User: How can a nanobody grip a site where charged side chains lie among hydrophobic patches and exposed backbone? The target is the SWIB/MDM2 domain of the uncharacterized Arabidopsis thaliana protein At5g08430.

Target: RFEFVGWGSRQLIEFLHSLGKDTSEMISRYDVSDTIAKYISKEGLLDPSNKKKVVCDKRLVLLFGTRTIFRMKVYDLLEKHYKE

Starting nanobody: EVQLLESGGGLVQPGGSLRLSCAASGFTFSEYAMYWVRQAPGKGPEWVSTISGGGGRIYYADSVKGRFTISRDNSKNTLYLQMNSLRAEDTAVYYCAKDRLKNFDFTLDYRGQGTLVTVSS

This is the structural model for those sequences.
């Protein structure tokens, strides 16, 4: 379902590139997860009435294809975006 | 080490105003959403307000909308809560907090003693 560009899906590579990350070499899963967690906090994307929910902005919708994600699902959603 | 230091509380009459401050250090302040949470005597914590890292998204609990204003000054690493039209039910210890980010947990990270606001005639 996903087109891959090197080590990551096109959507993941484009998301990271939009944040100024150098994607020419593989970024570890830990660093990708850290980047996304920081993005969610910085942009205030947690539902204030239920912090188990992330309310995706345009960039996260392009990455994950949905407007609302349960926070505990983010790791599972990210796994689909790594080639290995 | 992460530090959050609340100040600006005090005794005020109903209808009065106070401005709370939270001095932050030990982390990149502008990269985190920040929160005000209050705890009234004998009650659990109640979320009051949230502001995104850049200040572009702001949320309030219904109980404080129109009366409280959250703001931040990223050049001074300081979070503020302007409280107007204070009521007796606003009496509480007020804490600032940031997100914990590890494993997408996002539980609030409280480090300060809080600042007491008492609204009484």
């Amino acid at each position: 379902r996903f087109e891959f560009v090197g080590w990551g899906s096109r959507q993941l590579i484009e998301f990271l590139h939009s944040l100024g990350k150098d994607t020419s070499e593989m970024i570890s899963r830990y660093d990708v997860s850290d980047t996304i967690a920081k993005y969610i906090s910085k942009e205030g994307l947690l539902d204030p009435s239920n912090k188990k929910k992330v309310v995706c902005d345009k960039r996260l919708v392009l990455l994950f294809g949905t407007r609302t994600i349960f926070r505990m699902k983010v790791y599972d959603l990210l796994e689909k975006h790594y080639k290995e | 080490e992460v530090q959050l230091l609340e100040s600006g509380g005090g005794l005020v009459q109903p209808g009065g105003s106070l401005r709370l401050s939270c001095a932050a250090s030990g982390f990149t302040f502008s990269e985190y959403a920040m929160y005000w949470v209050r705890q009234a005597p004998g009650k659990g914590p109640e979320w009051v307000s949230t502001i995104s890292g850049g200040g572009g998204r702001i949320y309030y609990a219904d109980s404080v909308k129109g009366r409280f204003t959250i703001s931040r000054d990223n050049s001074k690493n300081t979070l503020y809560l302007q409280m107007n039209s204070l009521r007796a039910e606003d009496t509480a210890v007020y804490y600032c907090a940031k997100d914990r980010l590890k494993n997408f947990d996002f539980t609030l990270d409280y480090r300060g003693q809080g600042t007491l606001v008492t609204v009484s005639s």

Model: It must pair charges and hydrogen-bonding groups while covering nonpolar surface. The structures and binding effects here are computed, so they are plausible estimates rather than measurements. Numbering is sequential along each chain, not an antibody scheme. Each step makes substitutions in the baseline, the best binder so far.

User: Indicate whether Y35E+S52Q+R57Y raises, lowers, or preserves predicted binding.

Model: Lowers it greatly. In the baseline, binder Y35 rests against target K51, while CDR2's S52 and R57 meet target E43, with R57 also touching target L45. The variant cannot be placed reliably, and no single substitution can be blamed.

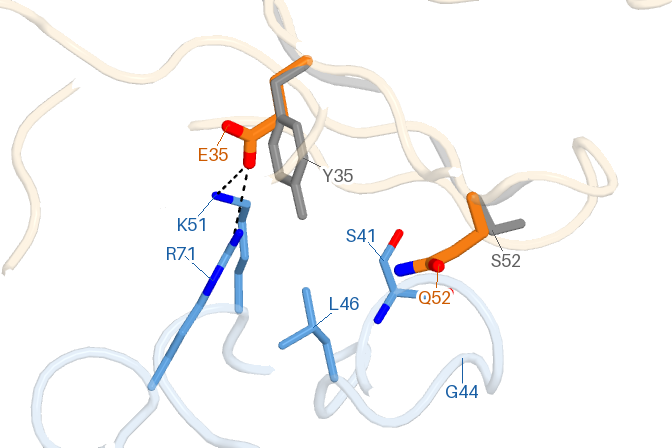
Y35E and S52Q near target S41, L46 and K51, with the old binder overlaid on the new pose, old side chains gray, new ones orange and target residues blue. Only one of the repeated predictions is pictured each time, with dashes for its possible hydrogen bonds; the description keeps to bonds found in a majority of the models.

User: Suppose Y59S+N103W were present. Would the binder be poorer?

Model: Yes, it is predicted to be much poorer, with no dependable pose. Binder Y59 normally hydrogen-bonds to target G44's backbone and lies against P48, while binder N103 bonds to target Y75. Serine may be too short, or tryptophan too bulky.

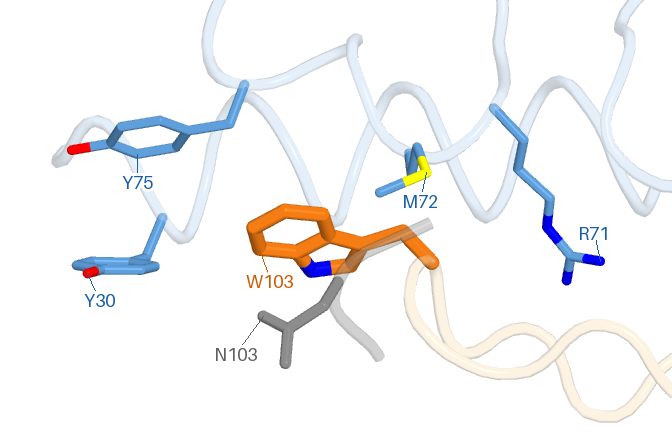
N103W beside target Y30, R71, M72 and Y75.

User: Would D105Y tighten or loosen the grip?

Model: Loosen it, in the prediction. Binder D105 in CDR3 makes a salt bridge and a backbone hydrogen bond with target R71. Tyrosine instead leans on target M72, and binder F104 trades packing on target Y75 for R71. Nonpolar contact apparently cannot replace the charge pair.

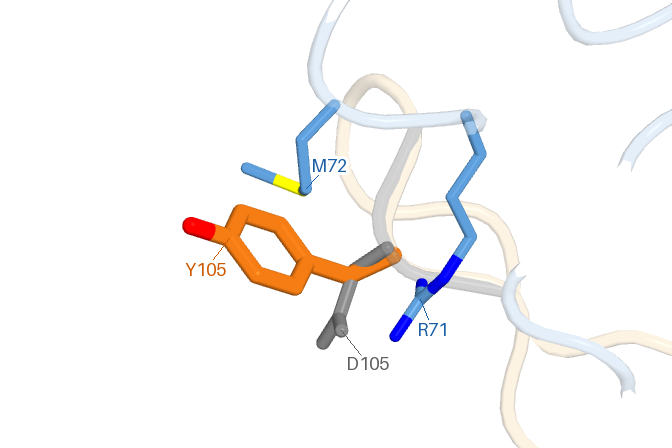
D105Y with target R71 and M72.

User: True or false: E31Y+R57K+L101T would cost some binding.

Model: True; the predicted loss is large. The substitutions alter binder E31, which salt-bridges target K42, binder R57, which bonds to target E43's backbone, and binder L101, which covers target A37 and K38. The new pose is too uncertain to show which matters.

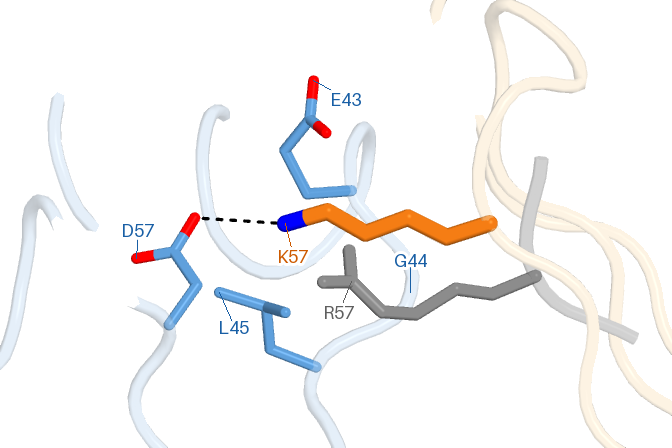
R57K near target E43, G44, L45 and D57.

User: Estimate whether N103Y improves, impairs, or maintains binding.

Model: It is expected to impair binding severely. Binder N103's hydrogen bond to target Y75 gives way to an unsettled pose. A large ring may not fit here, which would also agree with the tryptophan variant.

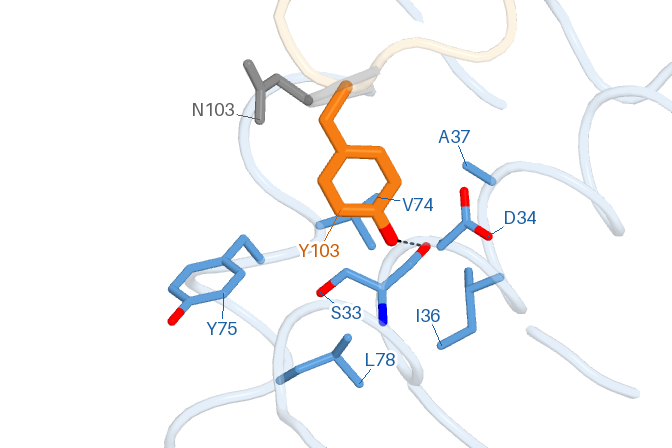
N103Y among target S33, I36, V74, Y75 and L78.

User: Does E31Y alone raise, lower, or preserve binding?

Model: It sharply lowers predicted binding, leaving no trustworthy pose. Tyrosine cannot reproduce the salt bridge from CDR1 to target K42, suggesting that an acid suits this lysine-bearing helix.

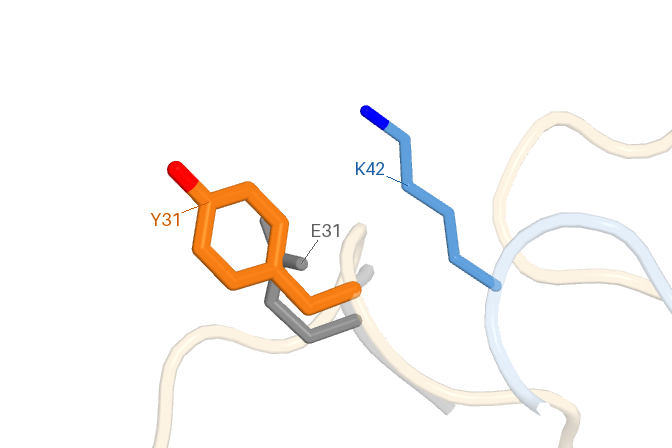
E31Y beside target K42.

User: Suppose the binder carried G54D+N103M+F104D. Would it be poorer?

Model: Yes, far poorer as modelled, and its placement is unclear. Binder G54 only grazes target K42, but binder F104 nestles among target I36, A37, I40, V74, Y75 and L78. Burying an acid there is probably costly, though methionine also removes binder N103's amide, and the effects are not separated.

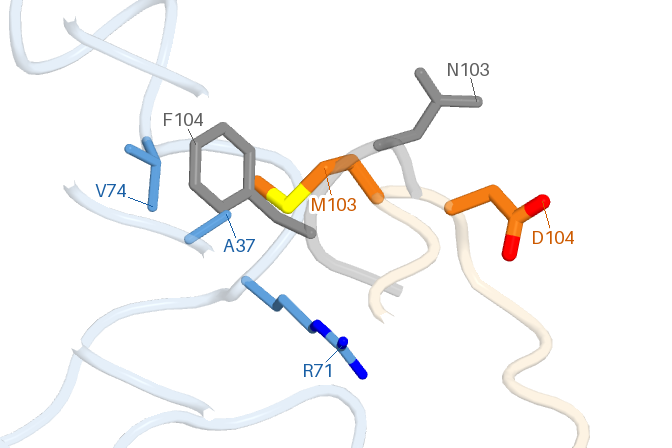
F104D and N103M near target A37, R71 and V74, with the old binder overlaid on the new pose.

User: Would A33H+D105R tighten or loosen the hold?

Model: Loosen it greatly, by prediction, with no reliable docking. Binder A33's backbone hydrogen-bonds to target S41, a close approach that histidine might crowd. Arginine also reverses the charge facing target R71. Either could contribute.

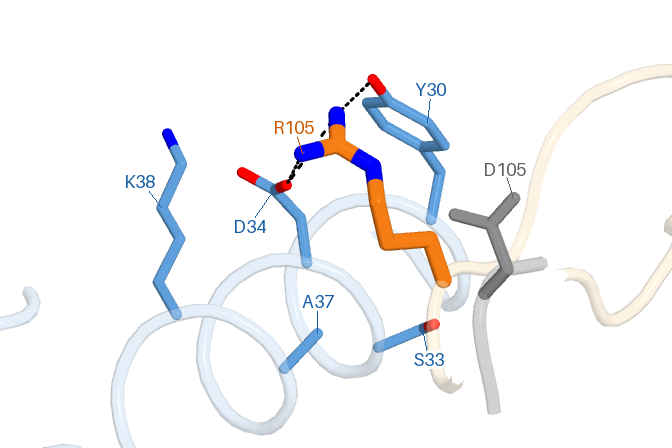
D105R near target Y30, D34 and K38, with the old binder overlaid on the new pose.

User: True or false: E31W+L101M+F106V would cost binding.

Model: True, much of the computed binding is lost, and no clear pose emerges. The acid facing target K42 disappears again. Binder L101's packing may change too, and valine is smaller than binder F106, which spans target A37, I40, L46 and R71. Their separate costs are unknown.

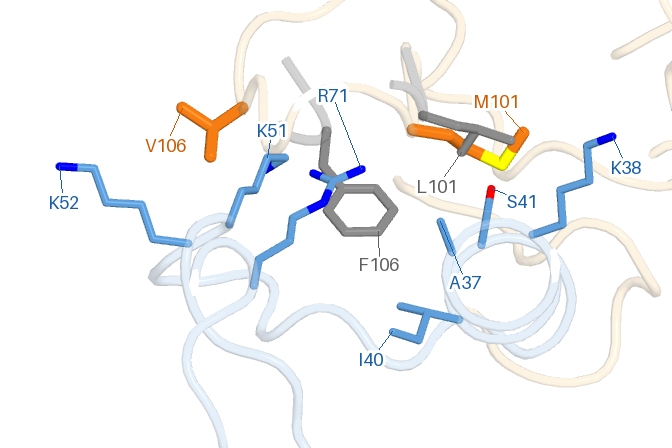
F106V and L101M near target A37, K38, I40 and R71.

User: Estimate whether D99E improves, impairs, or maintains binding.

Model: It improves predicted binding and joins the baseline. The longer CDR3 acid keeps its hydrogen bond to target S41, but loses its packing there and its salt bridge to target K51. Meanwhile, binder E31 gains a salt bridge to target K38 and a backbone bond to K42, and binder Y35 reaches target P48. The benefit may come from this resettling.

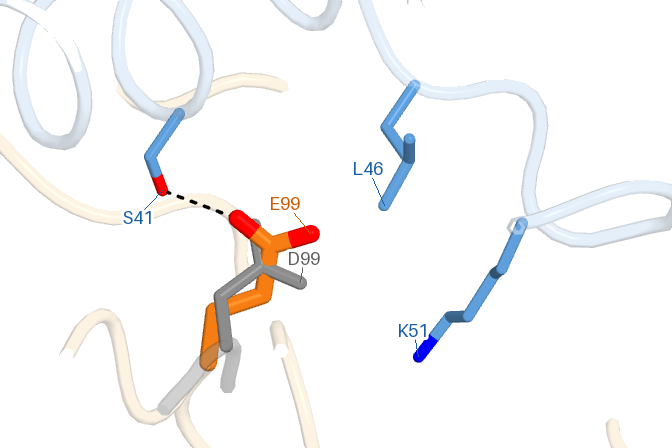
D99E with target S41, L46 and K51.

User: Indicate whether D105F+F106Y raises, lowers, or preserves binding.

Model: Lowers it greatly, as modelled. Binder F105 merely brushes target R71, losing the salt bridge. Binder Y106 lies against target L46 and K51, giving up phenylalanine's contacts with A37, I40 and R71. Despite gains elsewhere, CDR1 loses backbone bonds to target S41 and K42.

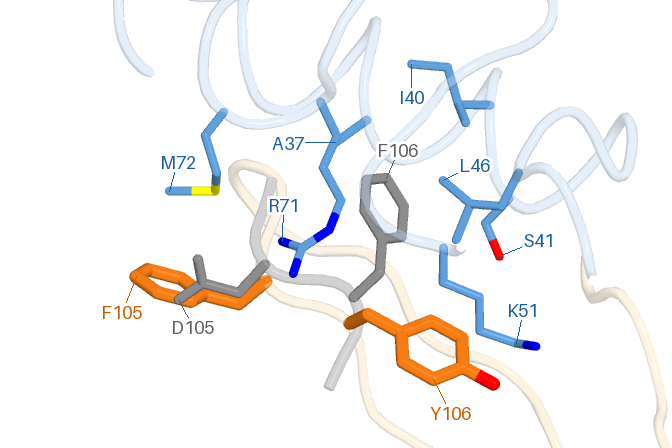
D105F and F106Y near target I40, L46, K51 and R71.

User: Suppose only D105F were present. Would the binder be poorer?

Model: Yes, though the predicted loss is smaller. Like tyrosine here, phenylalanine exchanges the bridge to target R71 for contact with M72. The same CDR1 bonds vanish as in the previous step, where F106Y apparently adds damage.

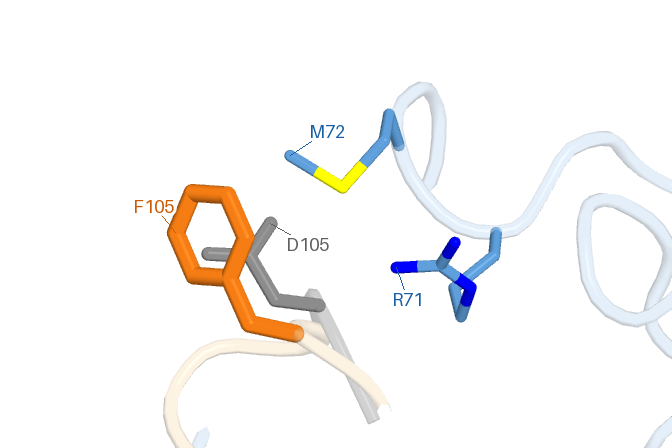
D105F with target R71 and M72.

User: Would N103S+F106Y tighten or loosen the grip?

Model: Loosen it greatly, in the prediction. Binder S103 loses the bond to target Y75. Binder Y106 keeps the ring's packing and bonds to target A37's backbone instead of K51, while binder E31 loses its backbone bond to target K42. Accommodating the hydroxyl may shift the binder, but serine could share the blame.

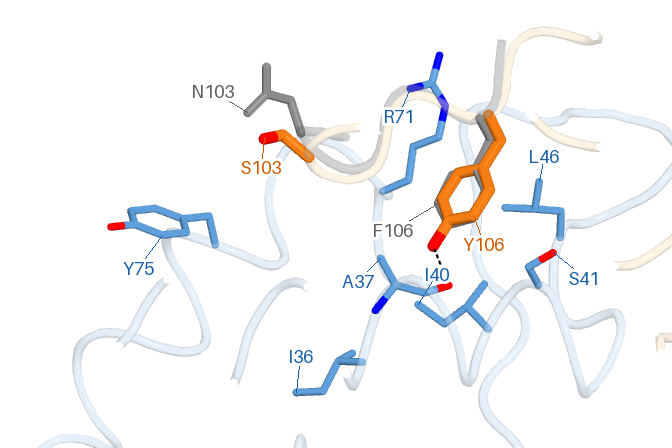
N103S and F106Y near target A37, I40, R71 and Y75.

User: True or false: S52A+F106S would cost some binding.

Model: False; predicted binding rises slightly, and both join D99E in the baseline. Binder A52 touches target E43 as serine does, while binder S106 has no lasting contact. Elsewhere, binder R57 gains a salt bridge to target E43, binder E99 reaches target L46, and binder R100's backbone bonds to target R71. These gains may offset losing the ring and some CDR1 contacts, but neither substitution earns sole credit.

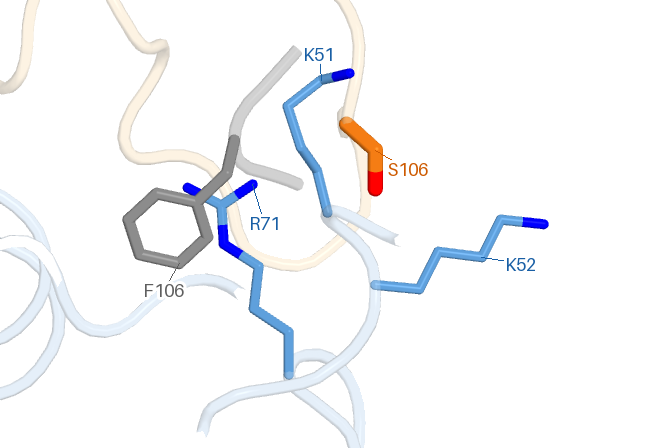
F106S near target K51, K52 and R71, with the old binder overlaid on the new pose.

User: Estimate whether S30Y+N103Q+S106D improves, impairs, or maintains binding.

Model: It slightly improves computed binding, so all three carry forward. Binder Y30 rests on target K42, which serine only skims. Binder position 103 still just grazes target R71, and 106 still lacks a steady partner. Added packing or an acid near basic residues might help; the contacts cannot settle which.

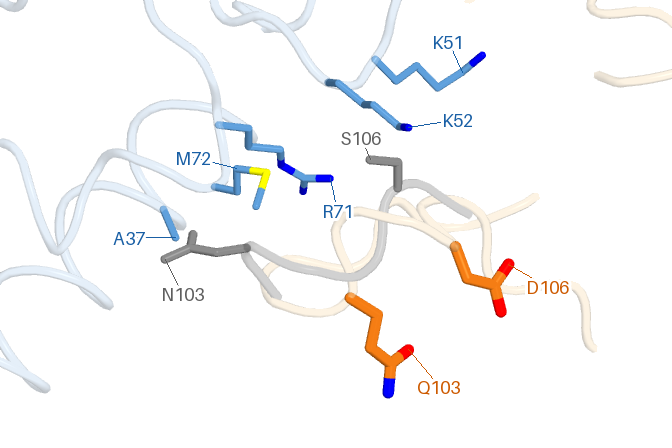
S106D and N103Q near target K51, K52, R71 and M72.

User: Which design comes out best, and what does this target want?

Model: The best carries S30Y+S52A+D99E+N103Q+F106D and is predicted to bind far better than the start.

Its sequence: EVQLLESGGGLVQPGGSLRLSCAASGFTFYEYAMYWVRQAPGKGPEWVSTIAGGGGRIYYADSVKGRFTISRDNSKNTLYLQMNSLRAEDTAVYYCAKERLKQFDDTLDYRGQGTLVTVSS

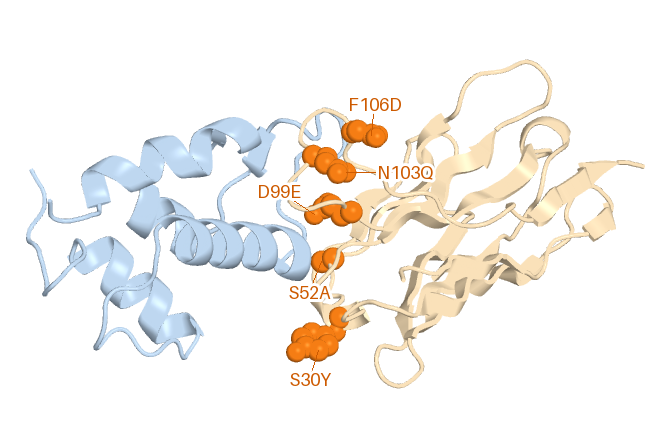
The whole final complex, target pale blue and binder pale orange, with side chains that differ from the start as orange spheres.

The predictions favor a binder whose backbone at 31, 33, 53 and 54 pairs with target S41 and K42. They favor glutamate at binder 31, by the target's lysines, and at 99, reaching target S41 and L46. Binder R57 and Y59 hold the target stretch from E43 to P48, while hydrophobic binder L101 covers target A37 and K38, and binder F104 ends up against target R71 and M72. Those four are changed only in combinations, so their individual needs are less certain.

The predictions disfavor aromatic rings at binder 31, 103 and 105. Amides suit 103, and aspartate suits 105, although its salt bridge is absent from the final interface. At 106, tyrosine and valine appear only in much poorer designs, while serine and aspartate accompany slight gains, so a ring there seems dispensable.